Reading the interface of a minibinder against a Pseudorhodoferax thioesterase domain

The starting design is an 81-residue helical minibinder that lays its second helix across the strands of a thioesterase domain-containing protein from Pseudorhodoferax. All structures and binding outcomes here are computed, and none has been checked by experiment.

Target sequence: MSALATAVCDVPQGATSRSQAIALLDAALIQAALARNPAAQSVDVIDLHLGFVQPGGTGLQAEGQVTGGGRSVCFCEAELRDAAGQLVARAMATLRYRPSTSPGA

Starting binder: GLSMSEIEAELRKEAEELFEEYAEEAIKYLKEYYDEEELESILKSGMRHIVKYVYWHYEAYGDTSDIEDIVKDTLINILLN

At one end of the site, binder D35 and E38 form salt bridges with target R71, while binder S41 and S45 hydrogen-bond to the backbone of target G69. In the middle, binder H49 rests on target F75, M92 and A93, and binder Y53 and W56 meet target M92 and the target's own H49. Binder K52 and E59 pair with target E77 and R90, and the binder's C-terminal end reaches target I46 and R96.

Each mutant carries a change to the binder and is compared with the baseline, the best design up to that point.

1. Problem: Would you expect A60N, in helix 2, to loosen the binder's hold on the target? Solution: No, the predicted hold is about the same. Neither alanine nor asparagine makes a lasting contact, so the added amide apparently finds no partner. Elsewhere, binder N77 gains a hydrogen bond to target D47 and binder H49 loses one to target T94. The baseline stays.

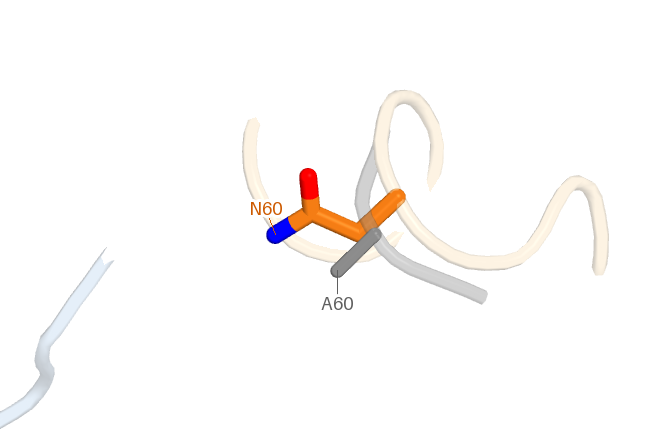
A60N, with the old side chain in gray and the new in orange; target residues, blue in these close-ups, are too distant to appear. These views use one predicted model apiece and draw its polar contacts as dashes; the text follows the consensus of the predictions, so the two can differ.

2. Problem: Is I27V, in helix 1, bad news for binding? Solution: No, the prediction is neutral. Neither residue engages the target, and trimming one carbon away from the interface seems to cost little. We keep I27.

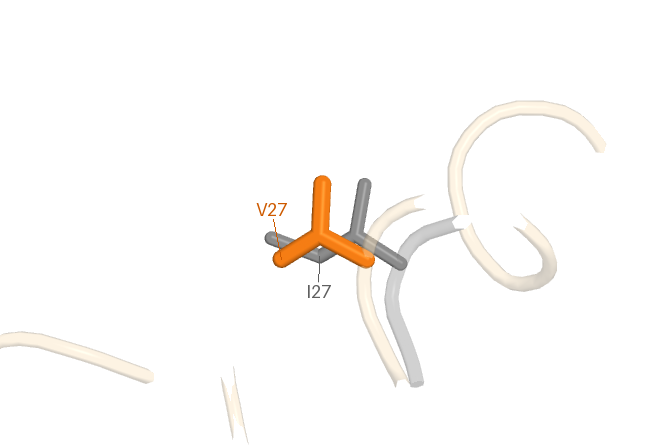
I27V, with no target residue near enough to draw.

3. Problem: Can you explain what L79I, in helix 3, does to binding? Solution: It leaves predicted binding essentially unchanged. Both isomers only graze target R96, so moving the branch point probably has little contact to affect. We keep L79.

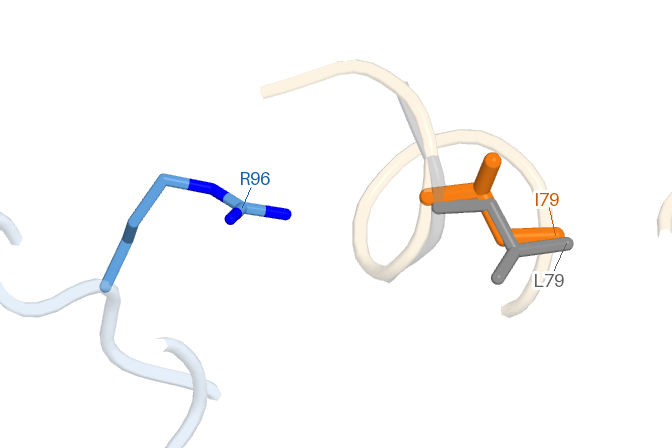
L79I beside target R96.

4. Problem: Does E59M, in helix 2, improve recognition of the target? Solution: No, predicted recognition is about the same. Glutamate forms a salt bridge with target R90, whereas methionine makes no stable contact. That charge pair therefore looks dispensable, at least with methionine in its place. The baseline keeps E59.

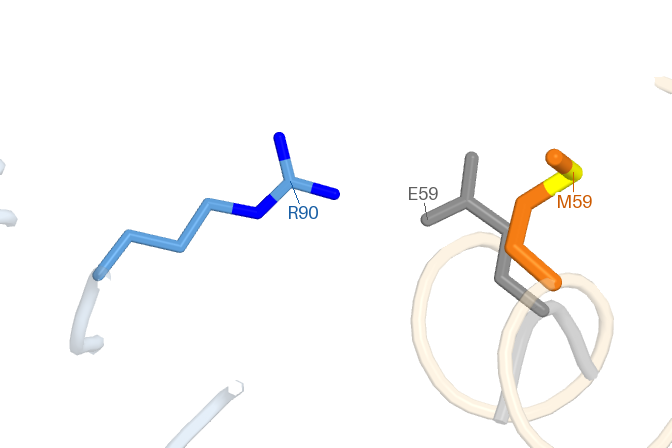
E59M beside target R90.

5. Problem: Is E59S predicted to be an improvement on the baseline? Solution: No, it is a step backward. This mutant cannot be placed on the target with confidence, so its contacts are uncertain. Losing the salt bridge to target R90 is unlikely to be the whole reason, since methionine loses it too. Perhaps short, polar serine supports the helix less well than either longer residue. E59 stays.

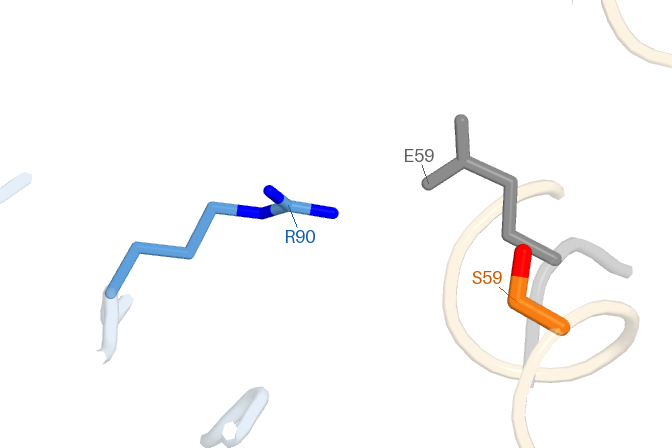
E59S beside target R90.

6. Problem: How would Y53I, in helix 2, change the interaction with the target? Solution: It is predicted to strengthen it. Tyrosine lies against target H49 and M92 and hydrogen-bonds to that histidine. Isoleucine touches both without the bond, suggesting that a compact hydrophobic fit matters more here than the hydroxyl. Binder N77 also gains a hydrogen bond to target D47, while binder N81 leaves target I46. Y53I joins the baseline.

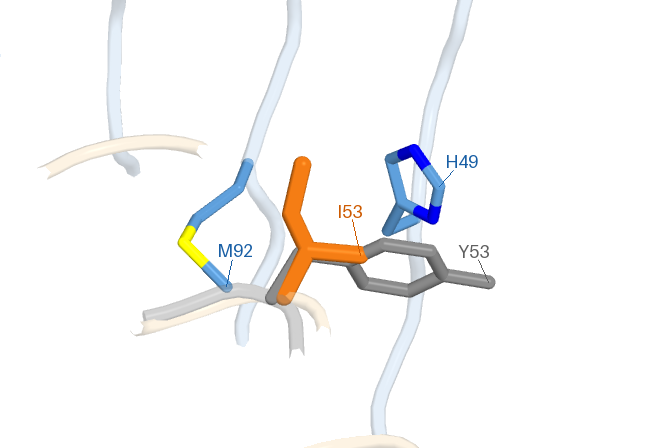
Y53I with target H49 and M92.

7. Problem: With I53 now in place, would you expect A60N to loosen the hold? Solution: No, the modelled hold is again about the same. Alanine has no persistent contact and asparagine merely brushes target L50, probably too lightly to matter. We keep A60.

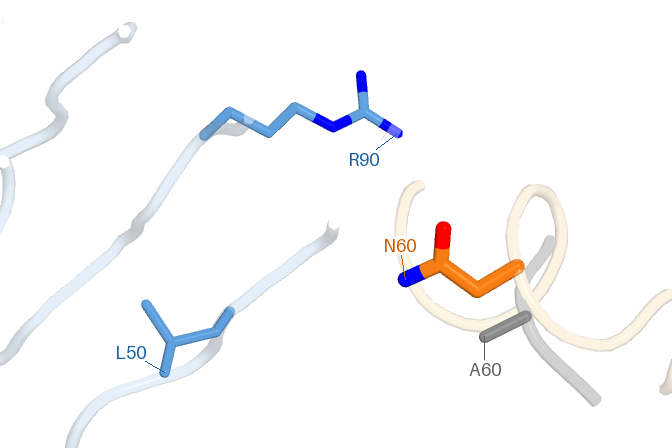
A60N with target L50 and R90.

8. Problem: Is E37D, in helix 2, bad news for binding? Solution: No, predicted binding holds about level. The change shortens the side chain and preserves its charge. Although neighbouring binder E38 is at the interface, neither acid at position 37 holds on to the target, which likely explains the indifference. E37 stays.

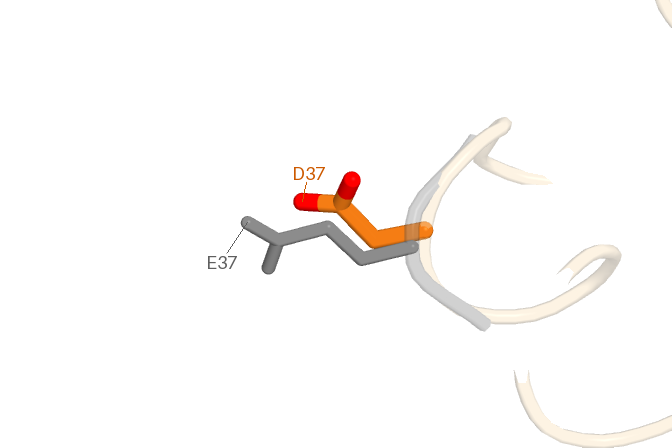
E37D, with no target residue within drawing range.

9. Problem: What does D35R, in the loop before helix 2, do to binding? Solution: It impairs predicted binding. Aspartate forms a salt bridge with target R71, and arginine puts a second positive charge close to it. Trading attraction for repulsion is the likely cost, and a new contact between binder N77 and target D47 does not make up for it. We keep D35.

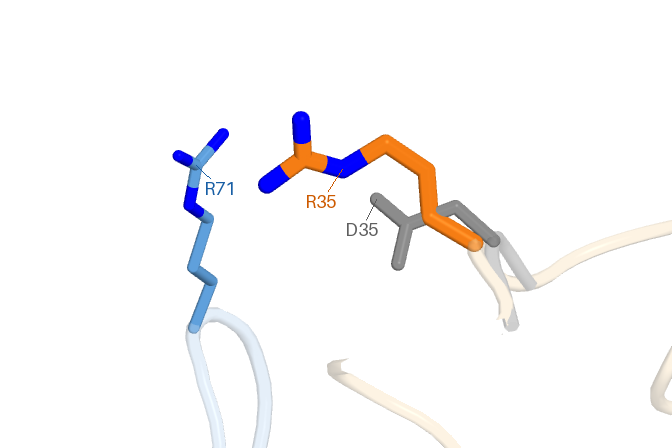
D35R beside target R71.

10. Problem: Does H49T, in the binder's helix 2, improve recognition? Solution: No, predicted recognition becomes far worse. The histidine lies over target F75, M92 and A93 and hydrogen-bonds to target T94. Threonine only skims target T67, F75 and M92, so it seems too short to cover this central, largely hydrophobic patch. Binder N77 also loses its contacts with target I46 and D47, though binder N81 regains target I46. The histidine stays.

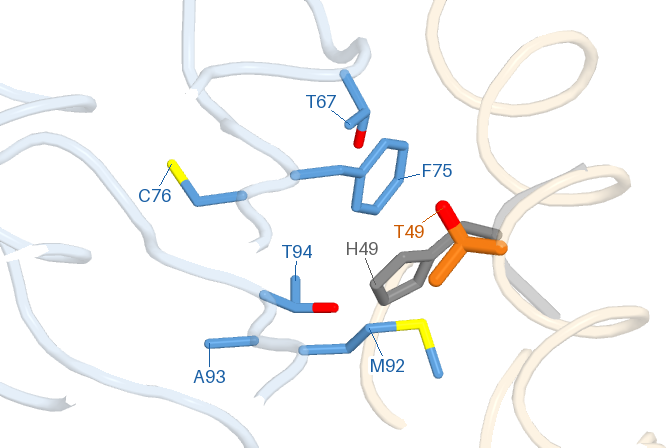
Binder H49T with target T67, F75, C76, M92, A93 and T94.

11. Problem: Is W56L, in helix 2, predicted to improve on the baseline? Solution: Yes, it is an improvement. In the baseline, tryptophan contacts target H49, L50, R90, A91 and M92. Leucine gives up M92, keeps the others and adds target G51. The smaller hydrophobic side chain may let the helix settle differently, as contacts also shift farther along it. Binder E38 and I42 gain target G70 and G69 respectively, and binder H49 bonds to the backbone of target A93. Meanwhile, binder I42 and K52 lose close packing with target V73 and E77. W56L is carried forward.

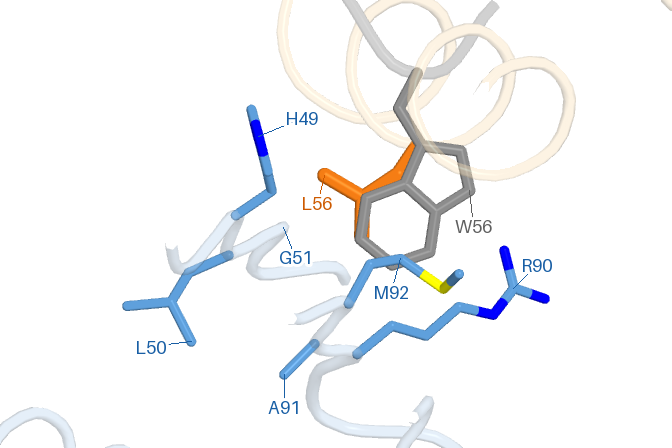
W56L with target H49, L50, G51, R90, A91 and M92.

12. Problem: How would D66K, in the loop after helix 2, change the interaction? Solution: It is predicted to strengthen it. Neither residue has a lasting target contact, so direct contacts do not explain the gain. Binder A60 now touches target G51, and binder H49 loses its hydrogen bond to target T94. Reversing the charge might influence the loop's shape or the binder's overall electrostatics. D66K enters the baseline.

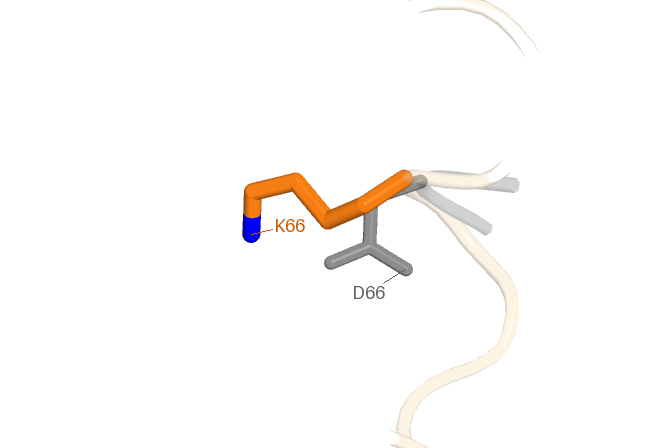
D66K, with no target residue close enough to show.

13. Problem: Would you expect E10M, in helix 1, to loosen the hold? Solution: Yes, the predicted hold loosens. Neither side chain engages the target, so any effect is presumably indirect. Binder I42 moves from target G69 to V73 and binder A60 leaves target G51, while binder H49 and N77 gain contacts with target T94 and D47. These mixed shifts offer no clear cause. We keep E10.

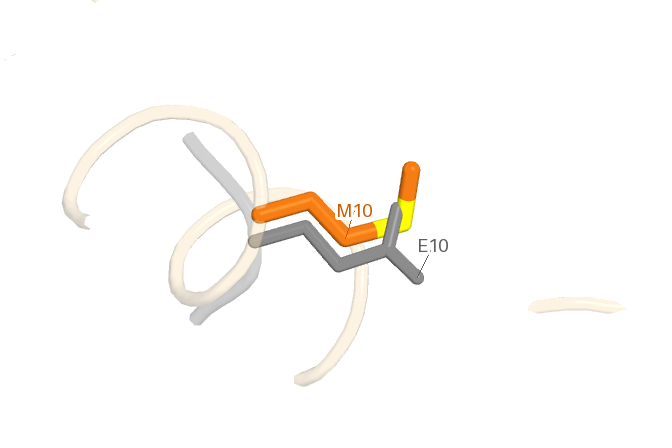
E10M, with no target residue nearby to draw.

14. Problem: Is L56H bad news for binding? Solution: Yes, predicted binding suffers. Leucine nestles against target L50, G51, R90 and A91. Histidine hydrogen-bonds to R90 and touches target M92 but abandons the other three, and binder H57 loses its hydrogen bond to target H49. Taken with tryptophan, this suggests that the site prefers a moderately sized aliphatic group to either ring, even one that adds a hydrogen bond. L56 stays.

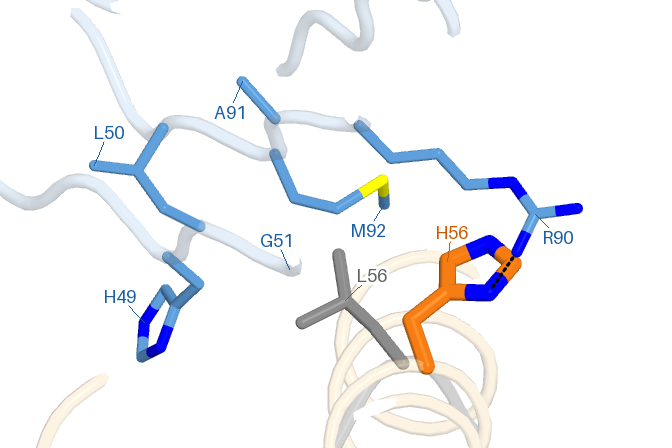
L56H with target H49, L50, G51, R90, A91 and M92.

15. Problem: What does I70V, in helix 3, do to binding? Solution: It leaves predicted binding about where it was. Both residues make only glancing contact with target H49, so isoleucine's extra carbon probably contributes little there. We keep I70.

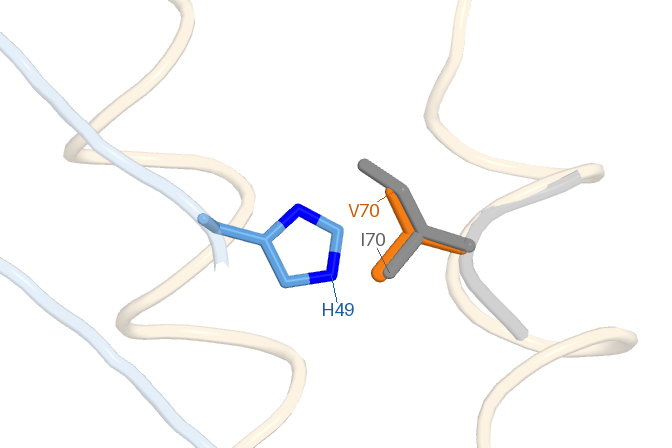
I70V near target H49.

16. Problem: Does S45R, in helix 2, improve recognition? Solution: No, predicted recognition is far worse. Serine fits against target G68 and F75 and hydrogen-bonds to the backbone of target G69. The arginine mutant yields no reliable bound arrangement, so we cannot read its contacts. A plausible inference is that a long, charged side chain has no room where the helix runs so close to the target's backbone. S45 stays.

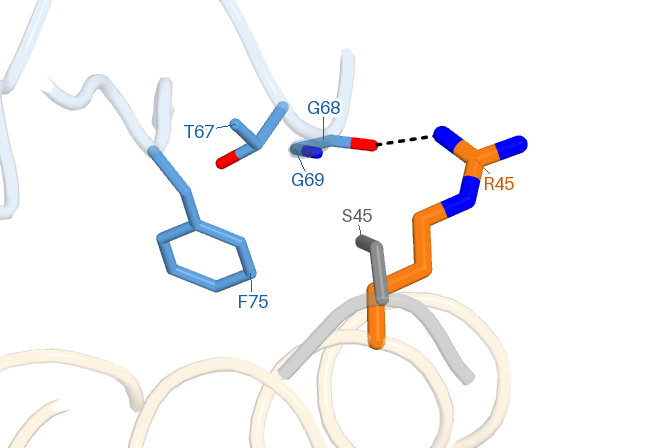
S45R with target T67, G68, G69 and F75.

17. Problem: Is S41G, in helix 2, predicted to improve on the baseline? Solution: No, it is a step backward. Serine hydrogen-bonds to the backbone of target G69, which glycine scarcely reaches. The missing bond and glycine's tendency to destabilize helices may both contribute. Binder I42 also slips from target G69 to V73, and binder N77 loses a backbone hydrogen bond to target R96 while gaining packing with target D47. We keep S41.

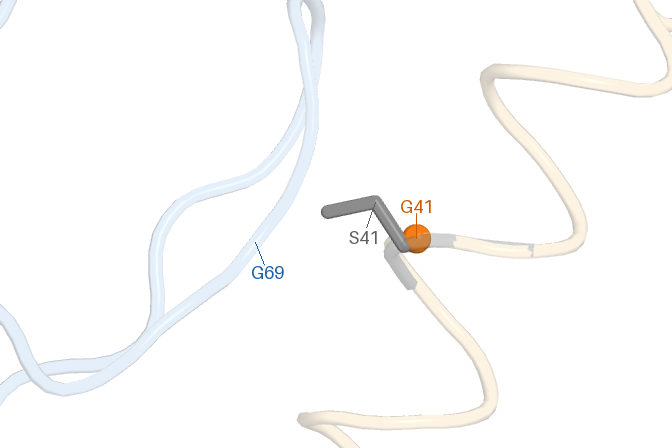
S41G beside target G69.

18. Problem: How would Y61M, in helix 2, change the interaction? Solution: It is predicted to weaken it greatly. In the baseline, tyrosine lies against target L50 and G51 and hydrogen-bonds to the L50 backbone. Methionine keeps none of this. Binder L56 and A60 also lose target A91 and G51, although binder I42 and H49 regain target V73 and T94. The ring and its hydroxyl may together anchor this end of the helix, though this mutant cannot separate their roles. Y61 stays.

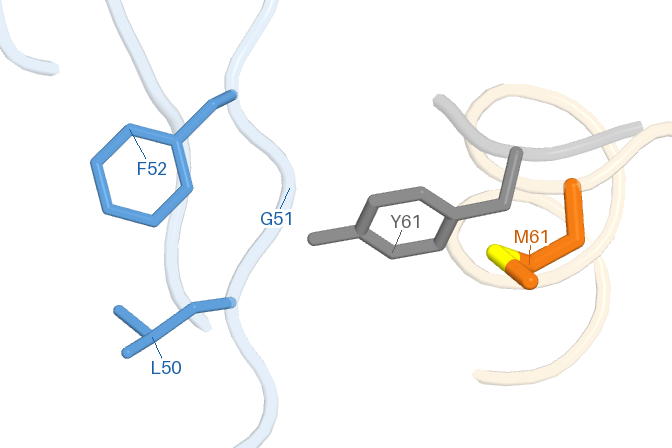
Y61M with target L50, G51 and F52.

The best design overall is Y53I/W56L/D66K. It is predicted to bind far better than the starting design, and its interface is modelled with confidence.

Final binder: GLSMSEIEAELRKEAEELFEEYAEEAIKYLKEYYDEEELESILKSGMRHIVKIVYLHYEAYGDTSKIEDIVKDTLINILLN

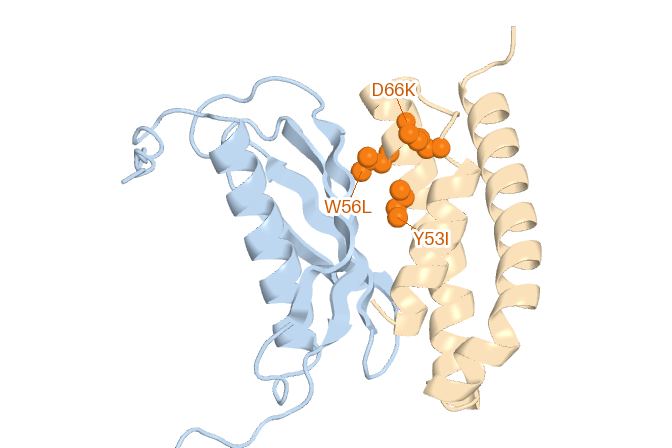
The final complex, with the target in pale blue, the binder in pale orange and the side chains that differ from the start as orange spheres.

What does this target want from a binder? The predictions favor a helix lying close along its strands, with binder positions 45, 49 and 61 the most sensitive of those tested. They favor small, hydrogen-bonding serines at 41 and 45 beside target G69, histidine at 49 over target F75, M92 and A93, and tyrosine at 61 against target L50 and G51. Between these, aliphatic side chains fare best: isoleucine at 53 against target H49 and M92, and leucine at 56 against target L50, G51, R90 and A91.

At the edges, the predictions favor an acid at binder position 35 facing target R71, whereas the salt bridge from position 59 to target R90 appears optional. Away from the interface, they prefer lysine to aspartate at 66 and glutamate to methionine at 10, for reasons the contacts leave open. Binder E38, K52, N77 and I78 also hold the target in the final model, but no mutant tests them.

The predictions argue against a positive charge at binder position 35, glycine at 41, a long charged residue at 45, a short residue at 49, tryptophan or histidine at 56, serine at 59 and methionine at 61.